The binder covers a patch of the target, a mycothiol-dependent maleylpyruvate isomerase metal-binding domain-containing protein from Actinomycetota, formed by a long loop and its neighboring helices. The loop presents a nonpolar ridge of proline, valine and methionine, with acidic residues at either end. The binder is a nanobody (VHH).

Target sequence: MTSQDDYVAASIIFGQQLMELADDEWFFSTPCPEWDVRTIVAHVILGEAMFVDLLKGGVIESFTDIDVSILGPNPIATWRGTAVAAIDVASQQEVETKKYEHPLGNIDGTTIIGLRVTENLVHASDIAQACGRRIELPNELADRCLDFWAPLTDALSASDMIGDPVMPPEDASPGIRLLCLMGREINFLP

Starting nanobody: QVQLQESGGGLVQAGGSLRLSCAASGNISIIAMMGWYRQAPGKEREFVAGIGKRRTLYADSVKGRFTISRDNAKNTVYLQMNSLKPEDTAVYYCAALNRVTGELYWGQGTQVTVSS

A model of the two together, with the target as the first chain:
């Protein structure tokens, strides 16, 4: 299983949540403070576009605000376009080993893809939770995300950029453990 | 390898208070967050309260009555339990979250019994 295969799977999981949105649900508050569903989707679209630009030899510029107007008149079509483009550039063989100039440093494509996989999975869960739905992340995919983050946790824990995790339920699945490590409060009551 | 030692349990009348302590030792650097779970007879173990670097978390059933705090110098967390009710009767377990695996380390538990 390659990181590119995981990226495709994560994109599909996120896209499934978009396809299930009712018109009013786009305006629901999410587990992300001050973000509604529209803002999460715009955030993912922006991240995919920046990922495509970076892998094509561009430079990621700093962003300070999320502009939901990027969604346009057909947000699902906009997302689909960026997701397809991101999957296409991620599938290039050299991406796995090539180094890229990223805000986190000079890092390889596998690391950048792992960040995007996690973003898609966590935000798919955020959208589902905002809409009163439960999402089950595939165990093997979530385990690979946990393995991806393991060497990075020391660096991130020394920084104030990542918030605290939340305590999981006893016997939490890999998906729930991943979400909890990423600071997501999962409803533990029936 | 992390070891957790709880103390402070016991018997108390409804409306009373108890304070639990949990001291952590061993590989402290791997701990992302510490907290408390409880298990009443015949029920699943449930989350009570947790404390990390910048956040505290409470189960809805204890909000406003329980307060979690910590002393970083001693690697110790405390659970102040006020306005105790008979339904708070349980074995209380200290837990520490492994930052790498997302799994929990567990203490041995301390009994809290609230009589009516």
């Amino acid at each position: 299983m390659t990181s590119q295969d995981d990226y495709v799977a994560a994109s599909i999981i996120f896209g499934q949540q978009l396809m299930e949105l009712a018109d009013d649900e786009w305006f629901f508050s999410t587990p992300c403070p001050e973000w509604d569903v529209r803002t999460i989707v715009a955030h993912v679209i922006l991240g995919e576009a920046m990922f495509v630009d970076l892998l094509k030899g561009g430079v990621i510029e700093s962003f300070t605000d999320i502009d939901v107007s990027i969604l346009g008149p057909n947000p699902i079509a906009t997302w689909r376009g960026t997701a397809v483009a991101a999957i296409d550039v991620a599938s290039q063989q050299e991406v796995e080993t090539k180094k890229y100039e990223h805000p986190l440093g000079n890092i390889d494509g596998t690391t950048i893809i792992g960040l995007r996989v996690t973003e898609n999975l966590v935000h798919a869960s955020d959208i589902a939770q905002a809409c009163g739905r439960r999402i089950e992340l595939p165990n093997e995919l979530a385990d690979r995300c946990l393995d991806f983050w393991a060497p990075l946790t020391d660096a991130l824990s020394a920084s104030d950029m990542i918030g605290d995790p939340v305590m999981p339920p006893e016997d939490a699945s890999p998906g729930i453990r991943l979400l909890c490590l990423m600071g997501r409060e999962i409803n533990f009551l029936p | 390898q992390v070891q957790l030692q709880e103390s402070g349990g016991g018997l108390v009348q409804a409306g009373g208070s108890l304070r639990l302590s949990c001291a952590a030792s061993g590989n402290i650097s791997i701990i992302a967050m510490m907290g408390w779970y409880r298990q009443a007879p015949g029920k699943e173990r449930e989350f009570v309260a947790g404390i990390g670097k910048r956040r505290t978390l409470y189960a809805d059933s204890v909000k406003g009555r329980f307060t979690i705090s910590r002393d970083n110098a001693k690697n110790t967390v405390y659970l102040q339990m006020n306005s105790l009710k008979p339904e708070d009767t349980a074995v209380y377990y200290c837990a520490a979250l492994n930052r790498v695996t997302g799994e929990l380390y567990w203490g041995q538990g301390t009994q809290v019994t609230v009589s009516s």

Numbering runs sequentially along each chain and follows no antibody scheme. All structures and binding outcomes described here come from computational prediction, not from measurement.

At the start, nanobody residues from CDR1, CDR2, CDR3 and the framework surround the ridge, target P165 to P168. CDR2 also engages target D160 and D164, framework R45 pairs with target E170, and CDR3 reaches the helices carrying target A150, T153 and R177. Each step modifies the current lead, the best design so far, and is compared with it.

## Step 1: R99I

The CDR3 replacement R99I is predicted to be deleterious. Arginine rests against target T153 and hydrogen bonds to target S157, a bond that an isoleucine side chain cannot make. That loss may matter, but the variant has no reliable pose to examine, and the starting design remains the lead.

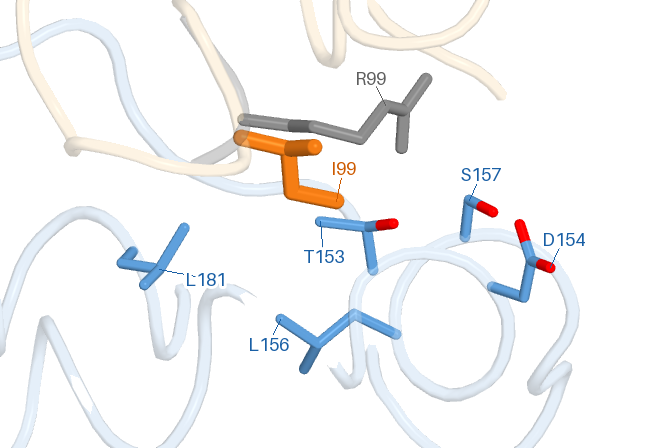
R99I near target T153, S157 and L181, with the old side chain in gray, the new in orange and target residues in blue. Each close-up shows one of several predicted models, with close polar atoms joined by dashes; only those that persist from model to model count as bonds in the text.

## Step 2: G52P and T101N

With G52P in CDR2 and T101N in CDR3, computed binding goes down. In the lead, G52 grazes target D164 and the T101 backbone hydrogen bonds to target R177. Proline could distort CDR2, but the pose is uncertain and the two effects cannot be separated. The pair is dropped.

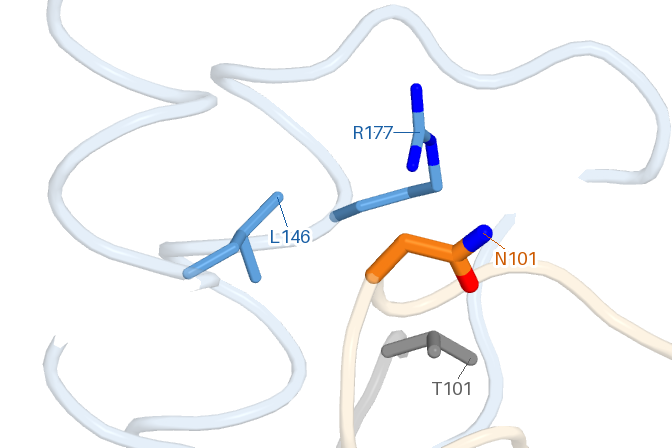
T101N beside target L146 and R177.

## Step 3: T101N and E103R

The CDR3 pair T101N and E103R comes out ahead in the prediction and becomes the current lead. N101 keeps the backbone hydrogen bond to target R177, and R103 lies against that arginine as the glutamate did, now bringing like charges together. Elsewhere, nanobody K53 and R54 lose contacts with target D160, and nanobody L97 with target L181. These contacts do not explain the gain.

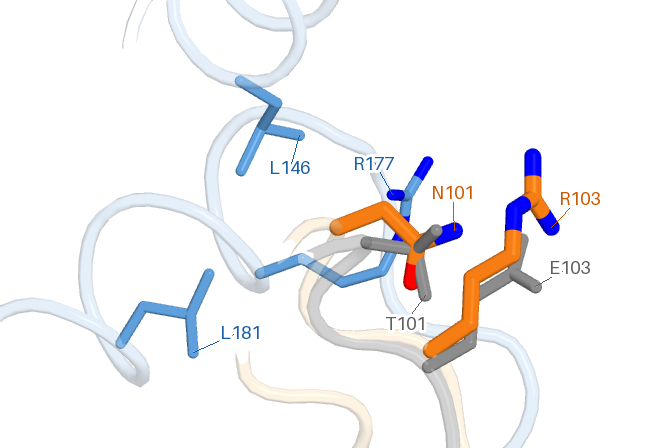
T101N and E103R with target L146, R177 and L181.

## Step 4: L97F

L97F in CDR3 is computed to be unfavorable. Leucine sits against target P165 and P168, whereas the phenylalanine variant cannot be placed with confidence. A rigid aromatic ring may fit poorly against the ridge, and leucine stays.

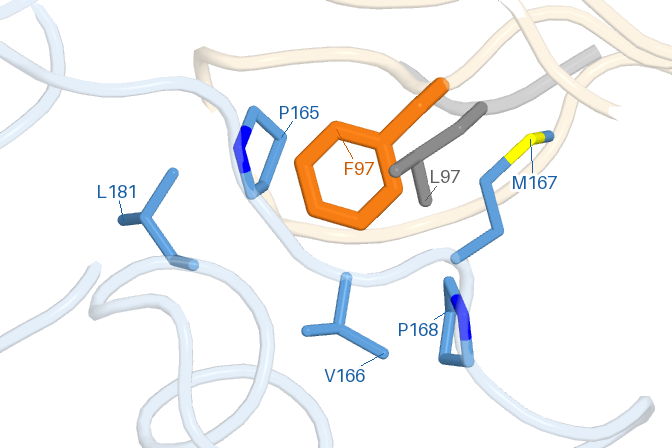
L97F beside target P165 to P168 and L181.

## Step 5: R55L

The CDR2 replacement R55L is predicted to be strongly deleterious and is discarded. Arginine lies along target D164 and V166, with a backbone hydrogen bond to D164. No dependable pose emerges for leucine, whose short, uncharged side chain probably suits this acidic part of the loop less well.

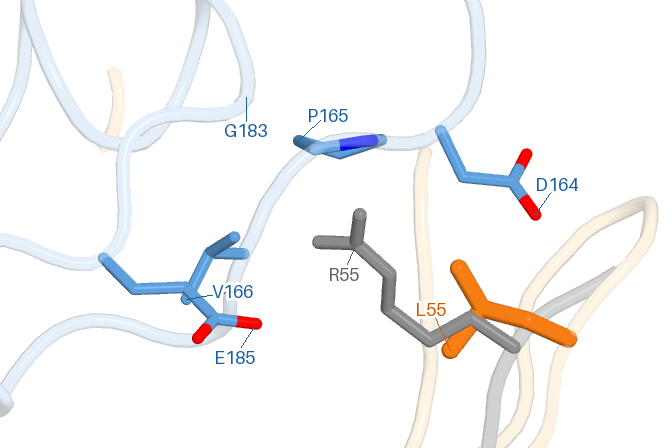
R55L near target D164, V166, G183 and E185.

## Step 6: L104W

L104W in CDR3 sends computed binding sharply down. Leucine makes a nonpolar contact with target P168, and the much larger tryptophan may not fit there, although the variant's pose is too uncertain to show a clash. The lead is unchanged.

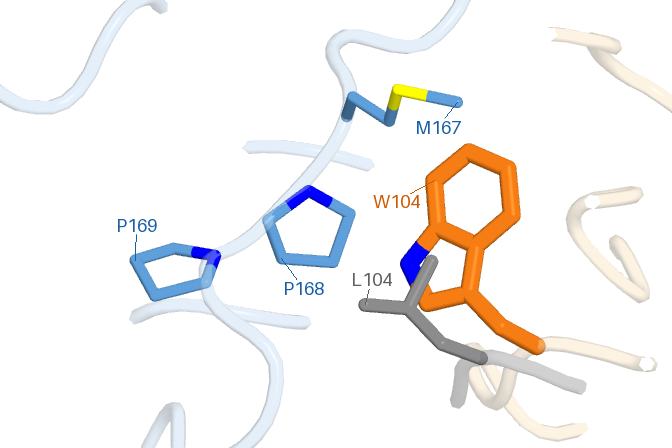
L104W next to target M167, P168 and P169.

## Step 7: N98M

N98M in CDR3 is predicted to be neutral. Both side chains only brush target L181, so the added nonpolar surface presumably finds little to cover. Nanobody K53 gains a hydrogen bond to the backbone of target S157 without evident benefit, and N98 is retained.

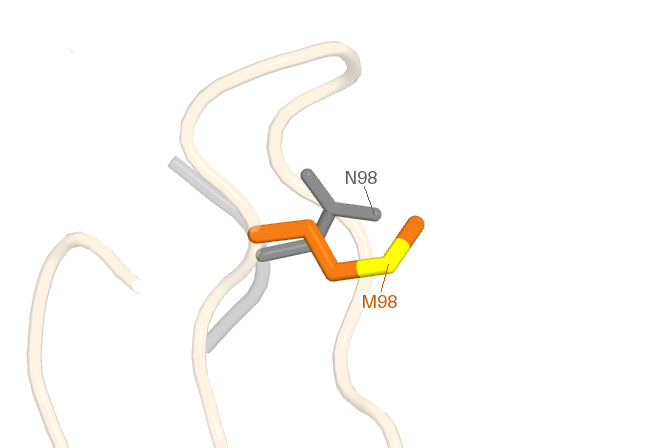
N98M, with no target residue close enough to be drawn.

## Step 8: R99I

R99I, now made alongside N101 and R103, is computed to be favorable and joins the current lead. In this background arginine only skims target T153, S157 and L181, while isoleucine packs against target T153 and L156. Nanobody F47 also gains contacts with target N187 and F188, though nanobody M33 leaves target P165.

The same replacement is unfavorable in step 1, where arginine still hydrogen bonds to target S157. With that bond already absent, nonpolar packing plausibly comes at less cost.

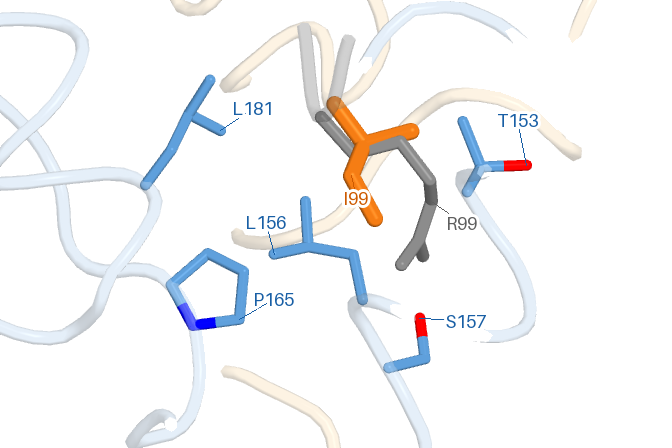
R99I among target T153, L156, S157 and L181.

## Step 9: L57M and L104M

Together, L57M in CDR2 and L104M in CDR3 come out far behind in the prediction. L57 contacts target V166 and F188, and L104 contacts target M167 and P168. Flexible methionines may hold these surfaces less firmly than branched leucines, but no reliable pose results and neither replacement can be blamed alone. Both leucines stay.

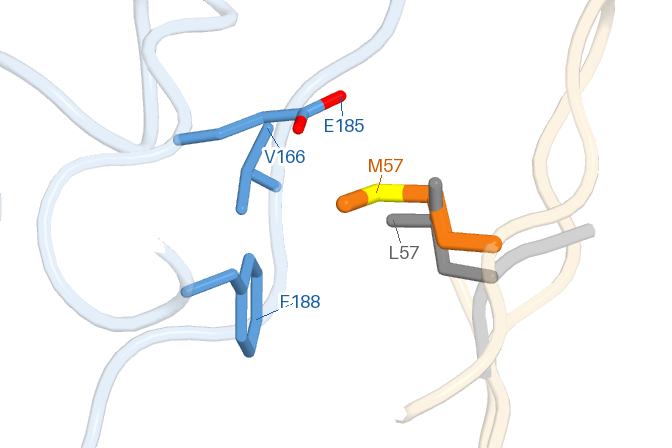
L57M with target V166, E185 and F188.

## Step 10: N101Y

N101Y in CDR3 lowers computed binding and is not kept. Tyrosine preserves the backbone hydrogen bond to target R177, adds packing with target L146, D147 and A150, and hydrogen bonds to D147. Nanobody R55 gains a backbone bond to target D164 but loses target V166, and nanobody F47 loses target N187. Those losses might offset the gains, but the contacts offer no clear explanation.

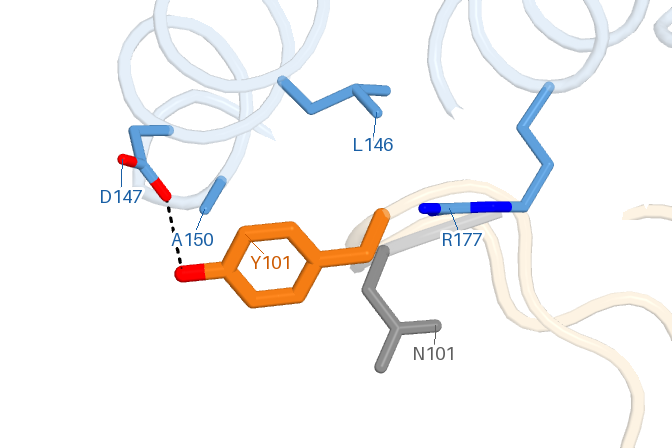
N101Y beside target L146, D147, A150 and R177.

## Step 11: R103E

Restoring the original glutamate with R103E is computed to be strongly unfavorable. R103 lies against target R177, where an opposite charge would seem the natural partner, yet the glutamate variant has no trustworthy pose. This single replacement shows that R103 matters to the prediction in this background, for reasons that charge pairing does not explain. Arginine is retained.

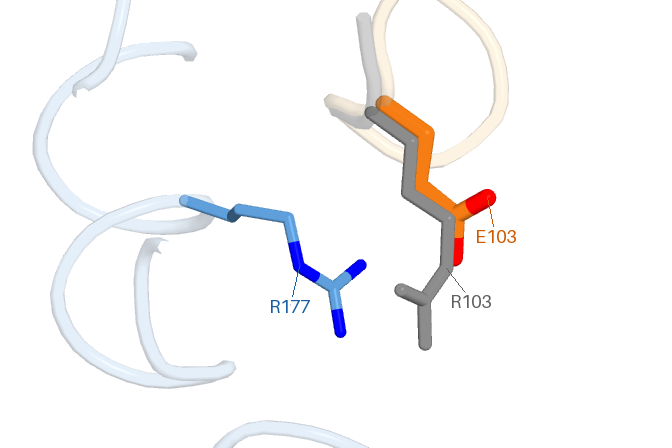
R103E next to target R177.

## Step 12: M33A

With M33A in CDR1, computed binding goes up markedly, and the variant becomes the current lead. Methionine contacts target V166 and M167, while alanine touches only M167. Nanobody K53 gains hydrogen bonds with target S157 and D164, and nanobody L57 reaches target E185. In exchange, nanobody R54 loses a salt bridge to target D164, and nanobody R55 its contact with target V166. Removing bulk over the ridge may let CDR2 settle more comfortably.

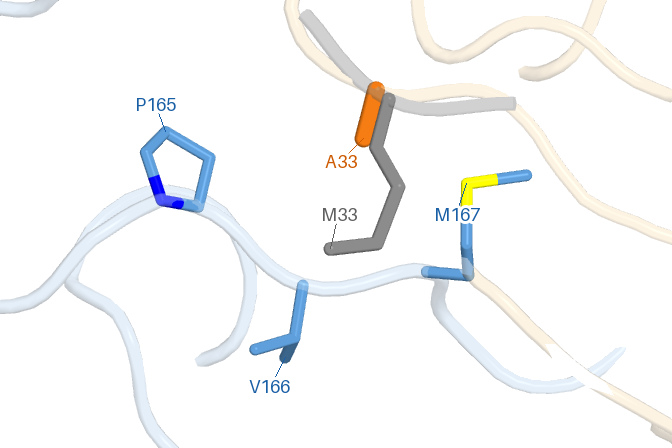
M33A beside target P165, V166 and M167.

## Step 13: I99S

I99S in CDR3 comes out behind in the prediction. Isoleucine covers target T153, L156 and S157, whereas serine makes only glancing contact with target T153 and L181. A small polar side chain apparently leaves this helical surface underfilled, and isoleucine stays.

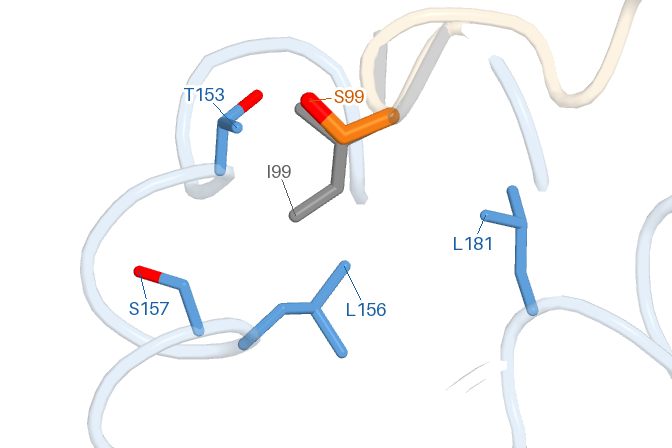
I99S near target T153, L156, S157 and L181.

## Step 14: L97M

L97M is predicted to be strongly deleterious and is discarded. Methionine keeps the leucine's contacts with target P168 and L181 and adds target M167 and C180, but gives up target P165. Taken with L97F, this suggests that the site selects for leucine's shape as well as its nonpolar character.

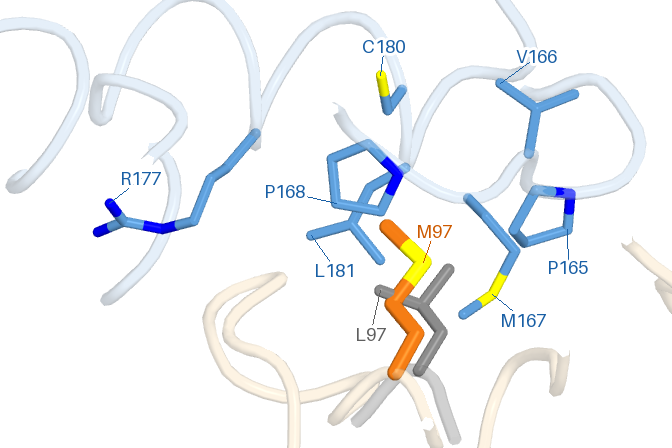
L97M among target P165, M167, P168, C180 and L181.

## Step 15: N101Y

Repeated on the lead carrying A33, N101Y falls far behind in the prediction. Tyrosine again retains the backbone bond to target R177 and adds packing with target L146, D147 and A150, this time without the hydrogen bond to D147. The contacts do not account for so large a drop. Asparagine stays.

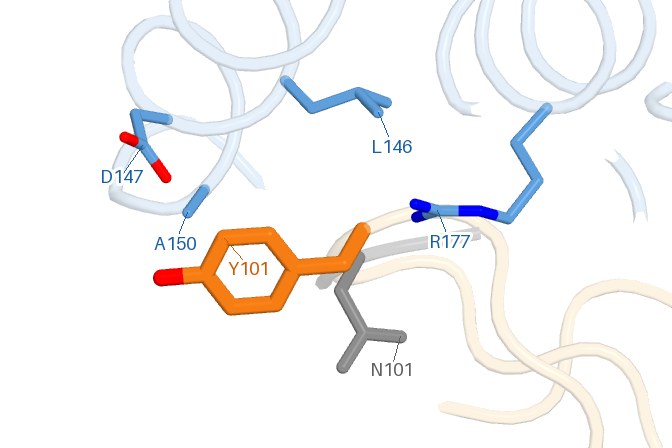
N101Y with target L146, D147, A150 and R177.

## Step 16: A32S and I99V

Combining A32S in CDR1 with I99V in CDR3 is computed to be highly unfavorable, and neither is kept. Serine touches target P165 as alanine does, but brings a hydroxyl toward a nonpolar ring. Valine holds target T153 but loses L156 and S157, and nanobody K53 loses its bond to the target S157 backbone. Either replacement, or both, could be responsible.

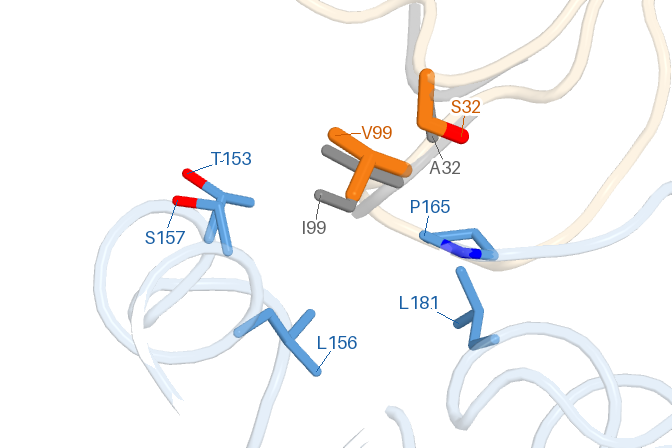
I99V and A32S near target T153, L156, S157 and P165.

## Step 17: G50I and R55L

The CDR2 pair G50I and R55L drives computed binding steeply down and is rejected. In the lead, G50 lightly touches target M167, while R55 hydrogen bonds to the backbones of target D164 and G183 and forms a salt bridge with target E185. The variant docks differently, with I50 on target I12 and L55 on target I12, G15, M19 and W79. Lost polar contacts, added bulk at the ridge, or both may disfavor the original pose.

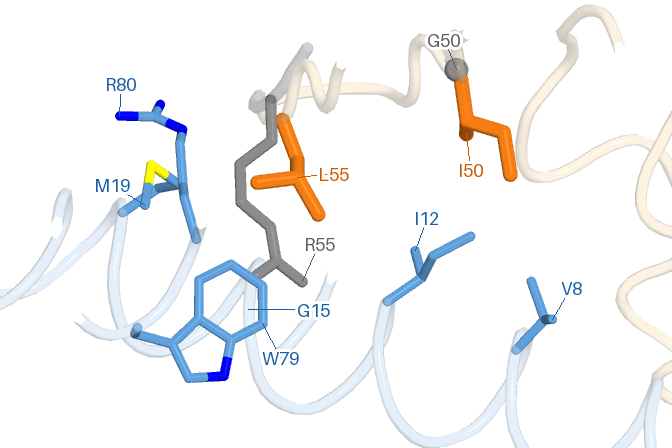
R55L and G50I near target I12, G15, M19 and W79, with the old binder laid onto the new pose.

## The resulting design

The best design overall is the lead from step 12, which carries M33A, R99I, T101N and E103R and is predicted to bind far better than the start.

Final nanobody: QVQLQESGGGLVQAGGSLRLSCAASGNISIIAAMGWYRQAPGKEREFVAGIGKRRTLYADSVKGRFTISRDNAKNTVYLQMNSLKPEDTAVYYCAALNIVNGRLYWGQGTQVTVSS

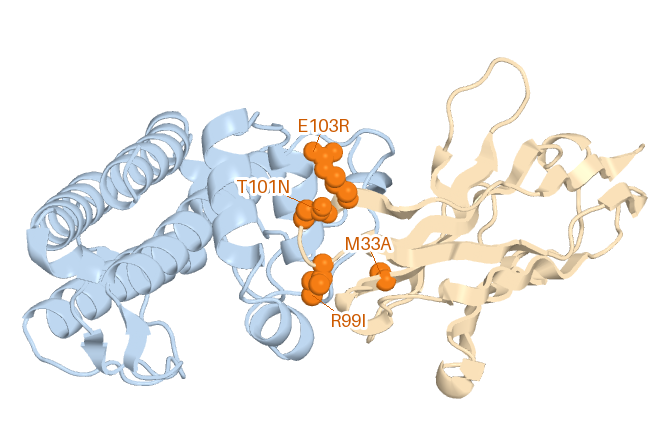
The final complex, with the target in pale blue, the nanobody in pale orange and side chains that differ from the start as orange spheres.

The predictions favor a close fit without excess bulk over the target's P165 to P168 ridge: alanine at nanobody position 33 and leucine at 97 and 104. Nanobody A32, G50 and L57 also border the ridge, although their replacements are tested only in pairs. Framework Y37 and F47 on target M167, and R45 and W106 on target E170, support the modelled interface but are never varied.

Around the ridge, the predictions favor arginine at nanobody position 55, facing target D164 and E185, and isoleucine at 99, against target T153 and L156, provided N101 and R103 accompany it. They disfavor aromatic side chains at nanobody positions 97, 101 and 104, methionine at 97, leucine at 55, serine at 99 and glutamate at 103, even where extra contacts or complementary charges look attractive.